# A nanobody against an XRE family transcriptional regulator

The target, an XRE family transcriptional regulator from Bacteroidota (possibly one domain of it): MDIQMEIFLKLLETVHFNQSEFARIVGKPPERVSEWKNGKHLPSFKQLLVMADKLGYNLNVELVKQRKIKKA

The starting nanobody: QVQLQESGGGLVQPGGSLTLSCAASGYWSRIYVIGWFRQAPGKENEGVAAINMRLNTLTYADSVKGRFTISRDNAKDTVYLRMNSLKPEDTAIYYCASLAYDPELGENRDYWGQGTQVTVSS

The predicted pose of the binder on its target:
Amino acid sequence: MDIQMEIFLKLLETVHFNQSEFARIVGKPPERVSEWKNGKHLPSFKQLLVMADKLGYNLNVELVKQRKIKKA
Amino acid sequence: QVQLQESGGGLVQPGGSLTLSCAASGYWSRIYVIGWFRQAPGKENEGVAAINMRLNTLTYADSVKGRFTISRDNAKDTVYLRMNSLKPEDTAIYYCASLAYDPELGENRDYWGQGTQVTVSS
Repeated sequence: MDIQMEIFLKLLETVHFNQSEFARIVGKPPERVSEWKNGKHLPSFKQLLVMADKLGYNLNVELVKQRKIKKA
Repeated sequence: QVQLQESGGGLVQPGGSLTLSCAASGYWSRIYVIGWFRQAPGKENEGVAAINMRLNTLTYADSVKGRFTISRDNAKDTVYLRMNSLKPEDTAIYYCASLAYDPELGENRDYWGQGTQVTVSS
């Protein structure tokens, strides 16, 4: 699953997956939210940041170093 | 395609308990979110409780926090809603619903059960 889809679902979770309430809070048409749930059109990272802010959340990004498998 | 079948509804007195079950058939491993919605006569559909299947996180509506518990049994492809301290205001048709990837359509789809009636009255 795309990272944008995961973030979008986490944002929906903050309103208990109530699509109409989500659309109202983030200021988007309900059909736009349905299109994002569909998965063929995903919100951009900039859009996710704006929606998170309107819901009262910060999005933090972290890089985790991969473990080296082959050594010496 | 996911098919959802609710069971466990019924008539109960205030303060009583019920446990709802939702058996899923189809693409259990492709479900992103599964949970419960309810609709009382003349009211809008309301999200009650849900599981984010990828993050294994739970959410509850404020009206049911502390009284309802959602859980799952991955071996049985089943989600449960244990409802305690029931009130007349909990009277509604309860629907199991999910958002899942449908590989035949190449997109995500909402899947709903047919609903099970919960009635709380003396």

The site spans helices and loops of the target. The binder's CDR2 loop meets target Glu13 and His16, its CDR3 loop meets target Lys37, Asn38 and Lys40, and its Val33, Phe37 and Ala50 gather around target Phe17. Numbering is sequential along each chain, rather than by an antibody scheme.

All structures here are computed, as is every verdict on whether binding strengthens, weakens or holds. Each variant makes replacements in the working design, the best binder so far, and succeeds it only if predicted affinity rises.

## The CDR2 and CDR3 contacts

Q: What happens on changing threonine 59 to asparagine and asparagine 108 to glutamate?

A: Predicted affinity falls sharply, and no reliable pose emerges. Binder Thr59 hydrogen-bonds to target His16 and the Glu13 backbone, while binder Asn108 hydrogen-bonds to the backbone of target Lys37 and Asn38. Two polar anchors change together, so either could be responsible.

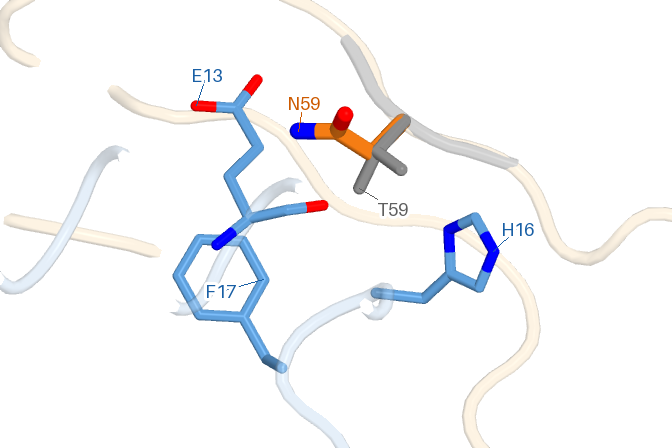
Threonine 59 to asparagine, laid onto the earlier pose near target Glu13, His16 and Phe17, with the old side chain gray, the new one orange and target residues blue. In every panel, a dashed line is a polar contact in that particular model; the text follows the consensus of the predictions, so the two can differ.

Q: How does the binder fare with leucine 58 to isoleucine and glutamate 107 to methionine?

A: Predicted affinity rises, and this becomes the working design. Binder position 58 only grazes target Glu13 either way. Met107 gives up a salt bridge to target Lys40 but lies against both Lys40 and Asn38, and binder Glu44 gains a salt bridge to target Arg24. Broader packing may outweigh an exposed charge pair, though neither replacement is tested alone.

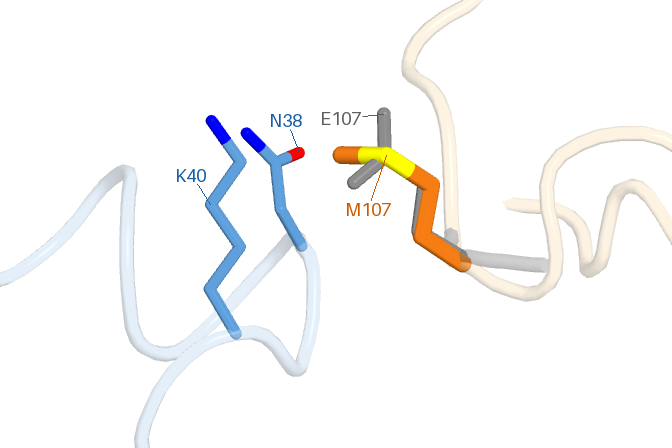
Glutamate 107 to methionine beside target Asn38 and Lys40.

Q: What does aspartate 110 to leucine do?

A: It brings a steep fall in predicted affinity, leaving the pose uncertain. Binder Asp110 forms a salt bridge with target Lys37, which leucine cannot supply. This charge pair appears important.

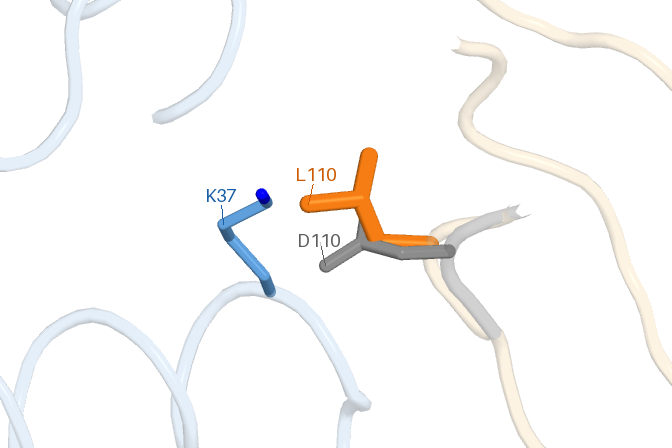
Aspartate 110 to leucine, laid onto the earlier pose by target Lys37.

Q: What follows from threonine 57 to leucine with asparagine 108 to valine?

A: Predicted affinity falls a long way, with no dependable pose. Binder Thr57 hydrogen-bonds to target Glu13, and Asn108 to the backbone around target Lys37. Neither new side chain can hydrogen-bond, a plausible cause at either position.

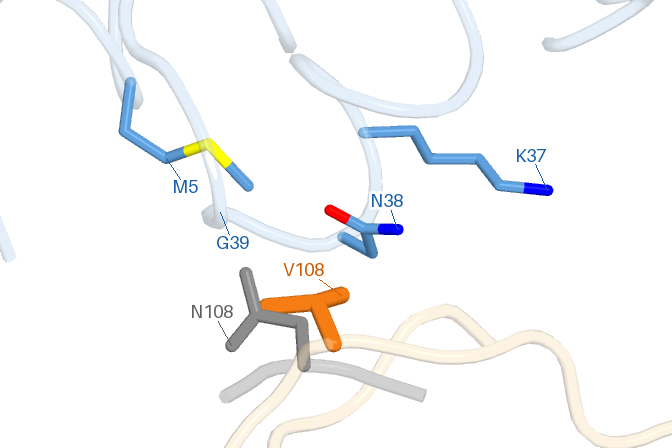
Asparagine 108 to valine among target Met5, Lys37, Asn38 and Gly39.

## Around the target's Phe17 and Glu13

Q: What is the effect of valine 33 to leucine?

A: Predicted affinity falls, and the binder cannot be placed with confidence. Binder Val33 rests against target Phe17. Leucine is also hydrophobic but branches farther from the backbone, so its shape may fit less well.

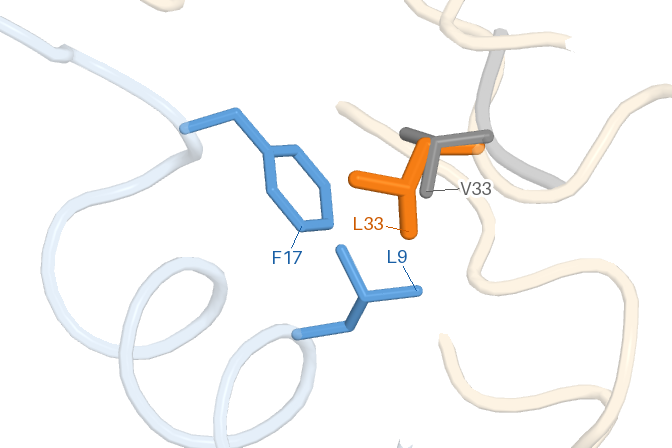
Valine 33 to leucine near target Leu9 and Phe17.

Q: And threonine 59 to phenylalanine together with leucine 99 to histidine?

A: The fall in predicted affinity is large, and no clear pose remains. Phenylalanine cannot make the hydrogen bonds that binder Thr59 offers target Glu13 and His16. Histidine puts a polar ring where binder Leu99 leans on target Lys37. Either could do harm.

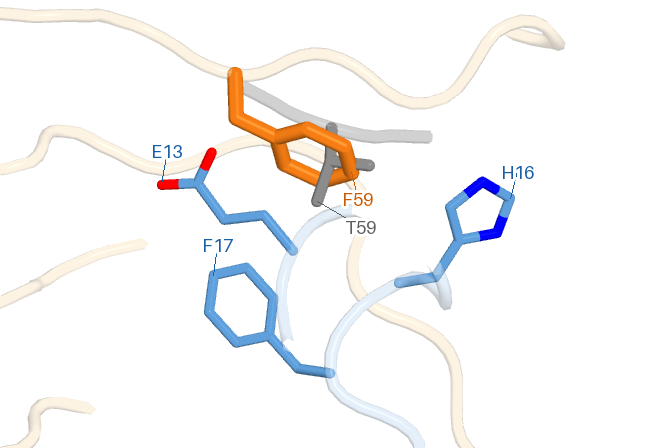
Threonine 59 to phenylalanine by target Glu13, His16 and Phe17.

Q: What about threonine 57 to leucine on its own?

A: Predicted affinity falls sharply, without a trustworthy pose. Losing the hydroxyl that bonds to target Glu13 is a likely reason. This replacement could account for the earlier result with binder Val108, whose own effect remains unknown.

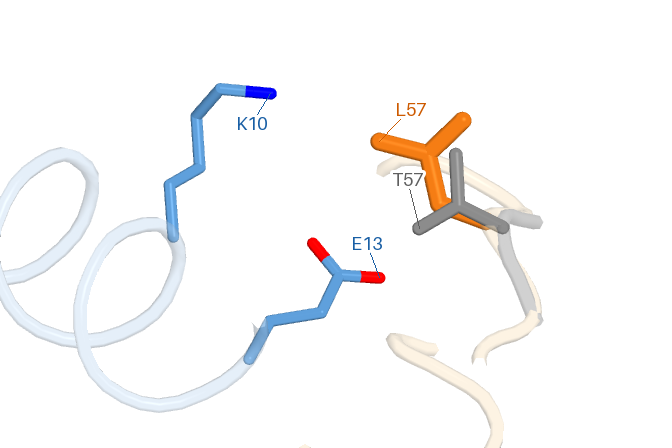
Threonine 57 to leucine near target Lys10 and Glu13.

## The CDR2 turn by the target's first helix

Q: How does arginine 54 to phenylalanine turn out?

A: Predicted affinity holds about level, so the working design stays. Binder Arg54 touches target Met1, and the ring reaches Glu6 as well. A hydrogen bond from binder Asn52 to target Glu13, present at the start, also reappears. These extra contacts bring no clear benefit.

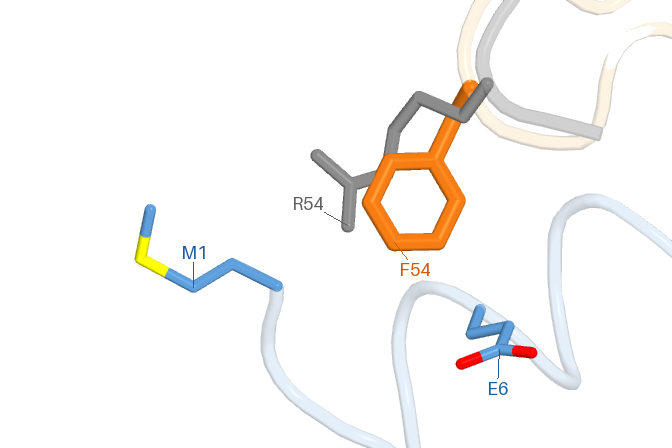
Arginine 54 to phenylalanine beside target Met1 and Glu6.

Q: And arginine 54 to alanine?

A: Predicted affinity rises, making this the working design. Binder Ala54 still touches target Met1, and the bond from binder Asn52 to target Glu13 returns. Phenylalanine restores that bond too, so contacts alone do not explain the gain. A small side chain may simply fit more easily.

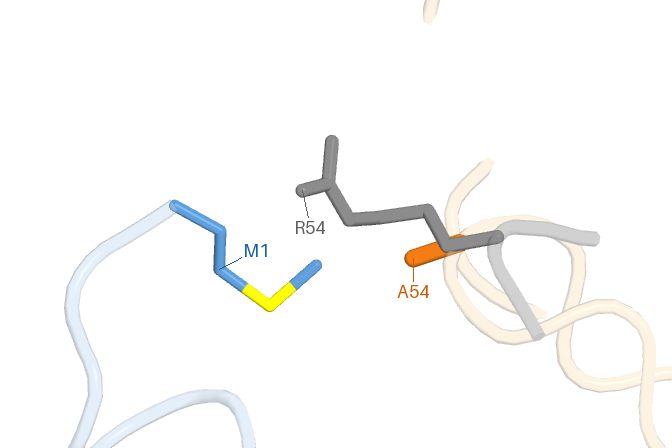
Arginine 54 to alanine beside target Met1.

Q: What comes of threonine 59 to asparagine with leucine 99 to serine?

A: A large fall in predicted affinity follows, and the pose is unresolved. Asparagine alters the group facing target Glu13 and His16, while serine removes most of the carbon surface resting on target Lys37. Their effects cannot be separated.

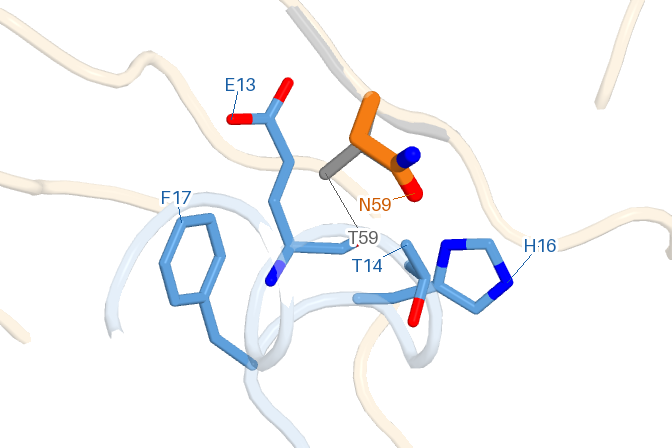
Threonine 59 to asparagine, laid onto the earlier pose by target Glu13, Thr14, His16 and Phe17.

Q: Does proline 103 to threonine alter anything?

A: Predicted affinity is essentially unchanged, and the proline stays. Neither residue at this CDR3 position keeps a consistent contact with the target, which probably explains the tolerance.

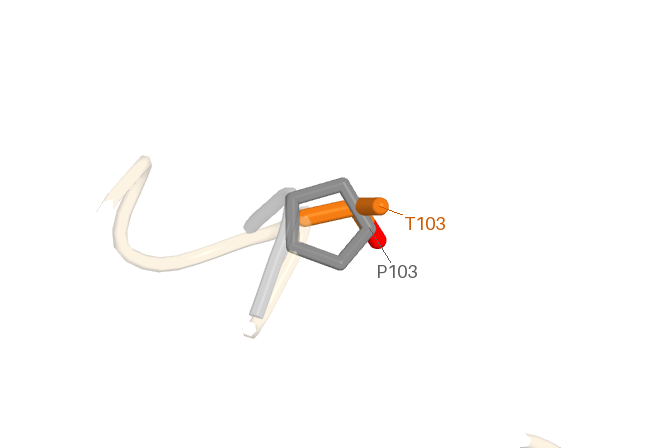
Proline 103 to threonine, with no target residue close enough to draw.

Q: What does threonine 57 to tryptophan do?

A: Predicted affinity falls steeply, with no settled pose. Like leucine, tryptophan puts a larger, mostly nonpolar group in place of the hydroxyl bonded to target Glu13. Both results suggest a need for something small and polar.

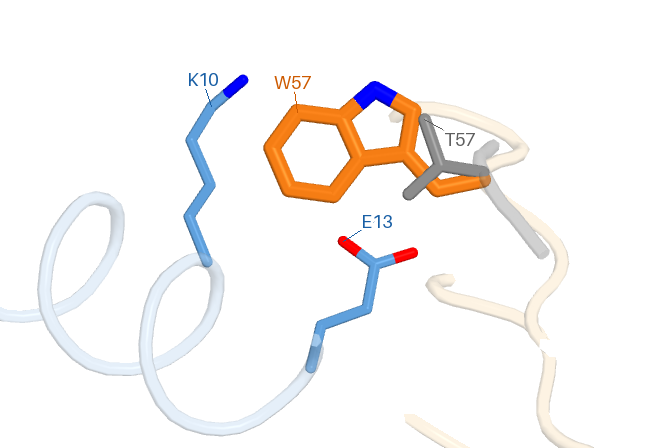
Threonine 57 to tryptophan near target Lys10 and Glu13.

Q: How do leucine 55 to arginine and isoleucine 58 to serine fare together?

A: Predicted affinity falls. Binder Leu55 lies against target Glu6 and Lys10. Arginine gains a salt bridge to target Glu13, but loses the Glu6 contact and brings positive charge close to Lys10. Repulsion may outweigh the new bridge, although binder Ser58, still only brushing target Glu13, could contribute.

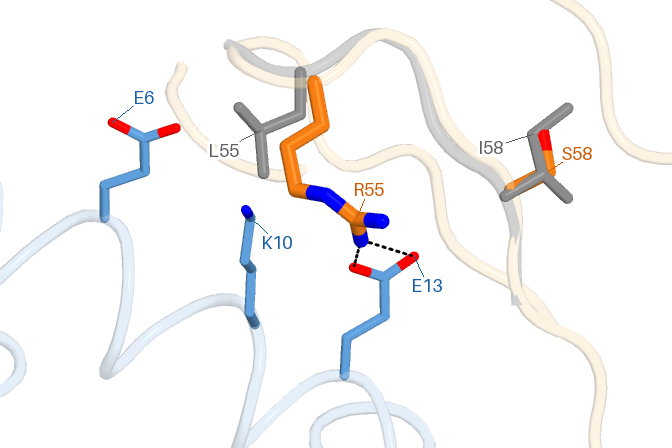
Leucine 55 to arginine and isoleucine 58 to serine, with target Glu6, Lys10 and Glu13.

## The centre of the site and its flanks

Q: What happens with valine 33 to isoleucine and methionine 107 to glutamine?

A: Predicted affinity falls here. Binder position 33 still meets target Leu9 and Phe17, and position 107 still meets target Asn38 and Lys40. With the same partners throughout, the contacts do not explain the loss.

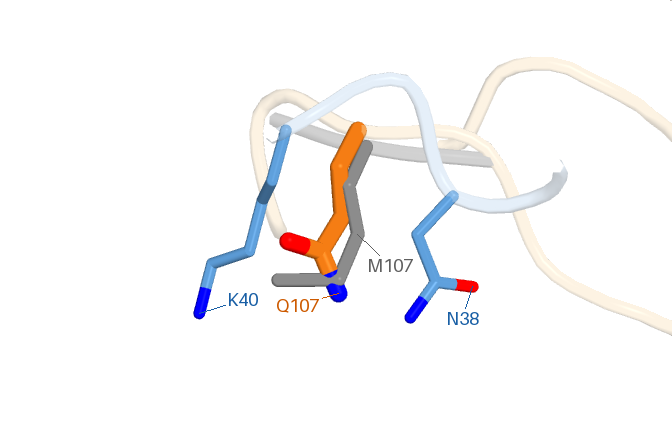
Methionine 107 to glutamine beside target Asn38 and Lys40.

Q: What is the result of asparagine 52 to threonine with threonine 59 to aspartate?

A: Predicted affinity stays much the same, and neither is kept. Binder Thr52 preserves the hydrogen bond to target Glu13. Asp59 keeps the bond to target His16 but loses the Glu13 backbone bond and the Phe17 contact, while binder Ala61 gains contact with His16. Compact polar substitutes seem acceptable, at least as this pair.

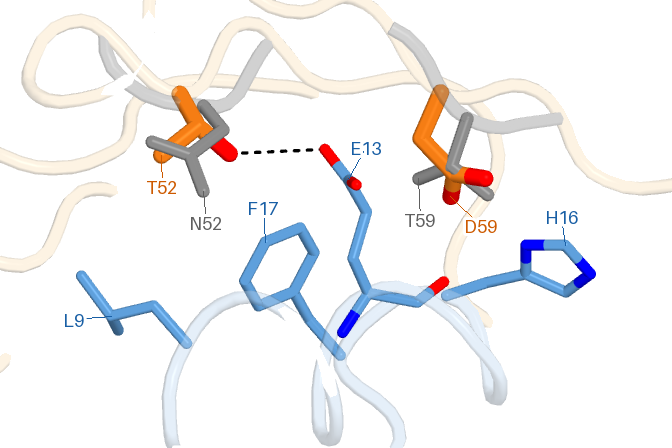
Threonine 59 to aspartate and asparagine 52 to threonine, with target Leu9, Glu13, His16 and Phe17.

Q: And isoleucine 58 to lysine with threonine 59 to asparagine?

A: Predicted affinity falls. Binder Lys58 merely skims target Glu13. Asn59 retains both hydrogen bonds but no longer packs against target His16 or Phe17. Although binder Ala61 gains contact with His16, binder Asn52 loses its bond to Glu13, and binder Leu55 leaves target Glu6 and Lys10. CDR2 seems to sit less snugly, through either replacement or both.

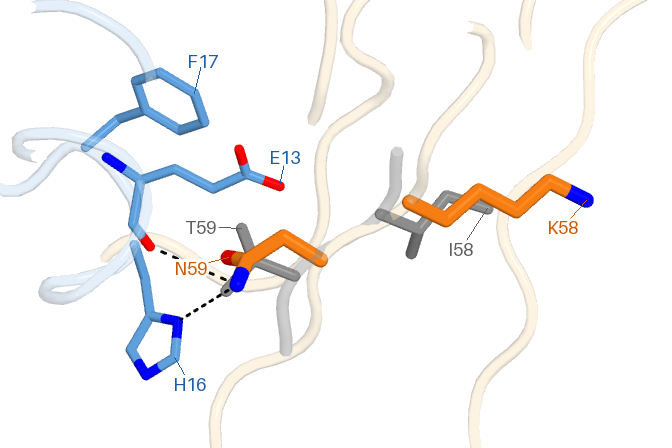
Threonine 59 to asparagine and isoleucine 58 to lysine, with target Glu13, His16 and Phe17.

## The CDR1 side

Q: What does tyrosine 32 to leucine do?

A: Predicted affinity rises, and the replacement joins the working design. Binder Tyr32 rests on target Met1, whereas leucine only lightly touches target Met5 and Leu9. Binder Asn52 also gains contact with target Phe17. The smaller hydrophobic group may let neighbouring residues settle better, since its own contacts hardly explain the gain.

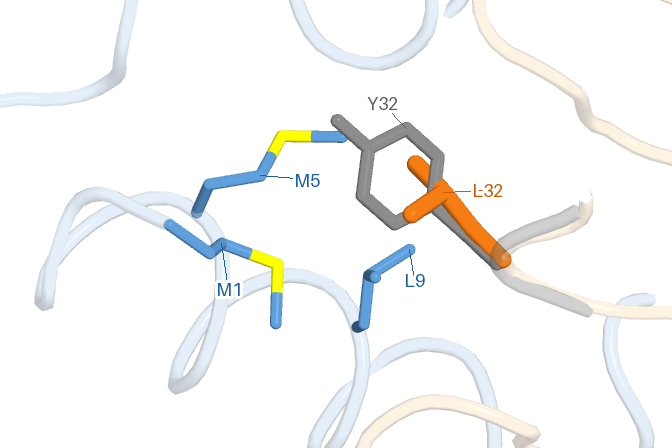
Tyrosine 32 to leucine near target Met1, Met5 and Leu9.

Q: What follows from leucine 32 to lysine and leucine 99 to arginine?

A: Predicted affinity falls heavily, and no convincing pose is found. One positive charge replaces a leucine near the hydrophobic target Met5 and Leu9, and the other replaces a leucine against the positive target Lys37. Either could be unfavorable.

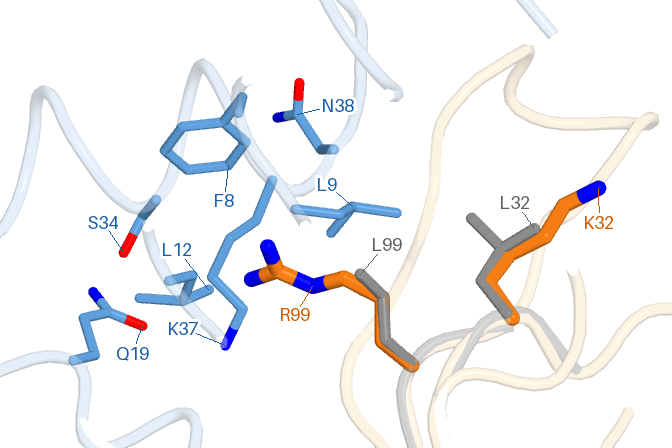
Leucine 99 to arginine and leucine 32 to lysine, laid onto the earlier pose near target Leu9, Leu12, Lys37 and Asn38.

Q: How does the binder respond to arginine 30 to asparagine and valine 33 to tyrosine?

A: Predicted affinity rises, and both are carried forward. Binder position 30 has no lasting target contact before or after. Tyr33 lies against target Leu9 and Phe17 and adds a hydrogen bond to target Lys37. A flat ring with a polar tip may offer what leucine and isoleucine cannot, though tyrosine is never tested alone.

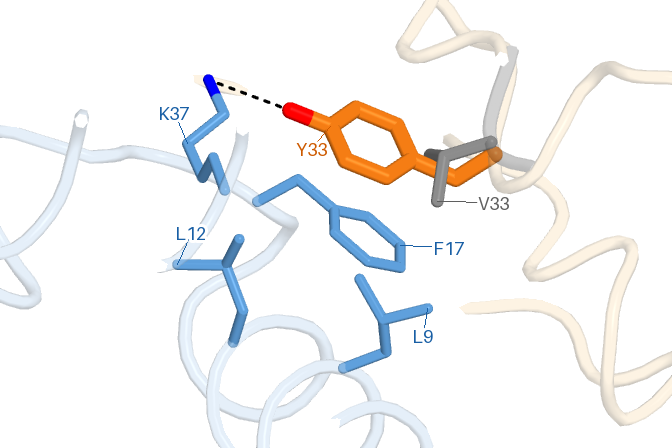
Valine 33 to tyrosine among target Leu9, Leu12, Phe17 and Lys37.

## The whole interface

The best design overall: QVQLQESGGGLVQPGGSLTLSCAASGYWSNILYIGWFRQAPGKENEGVAAINMALNTITYADSVKGRFTISRDNAKDTVYLRMNSLKPEDTAIYYCASLAYDPELGMNRDYWGQGTQVTVSS

It carries Asn30, Leu32, Tyr33, Ala54, Ile58 and Met107. Its predicted affinity is far above that of the starting nanobody, and its interface is modelled with confidence.

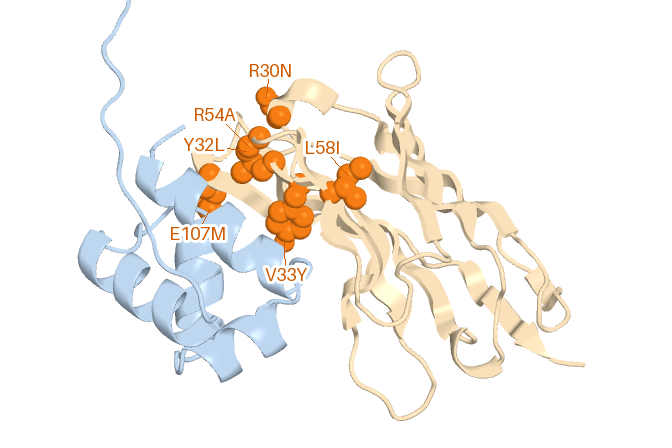
The final complex, with the target pale blue, the binder pale orange and side chains that differ from the start as orange spheres.

The predictions favor hydrophobic cover for target Leu9 and Phe17, supplied by binder Leu32, Tyr33, Phe37 and Ala50. Around target Glu13 and His16 they favor compact hydrogen-bonding side chains at binder positions 52, 57 and 59. Target Lys37 is best met by a charge from binder Asp110, packing from Leu99, and hydrogen bonds from Tyr33 and Asn108. At the edges, the favored binder has a small residue at 54 and uncharged, hydrophobic ones at 55 and 107.

The clearest things to avoid, by these predictions, are bulky nonpolar groups at binder position 57, loss of the acid at 110, and leucine at 33. Paired replacements also suggest caution with positive charge at 32, 55 or 99, asparagine or phenylalanine at 59, and any change to Leu99 or Asn108.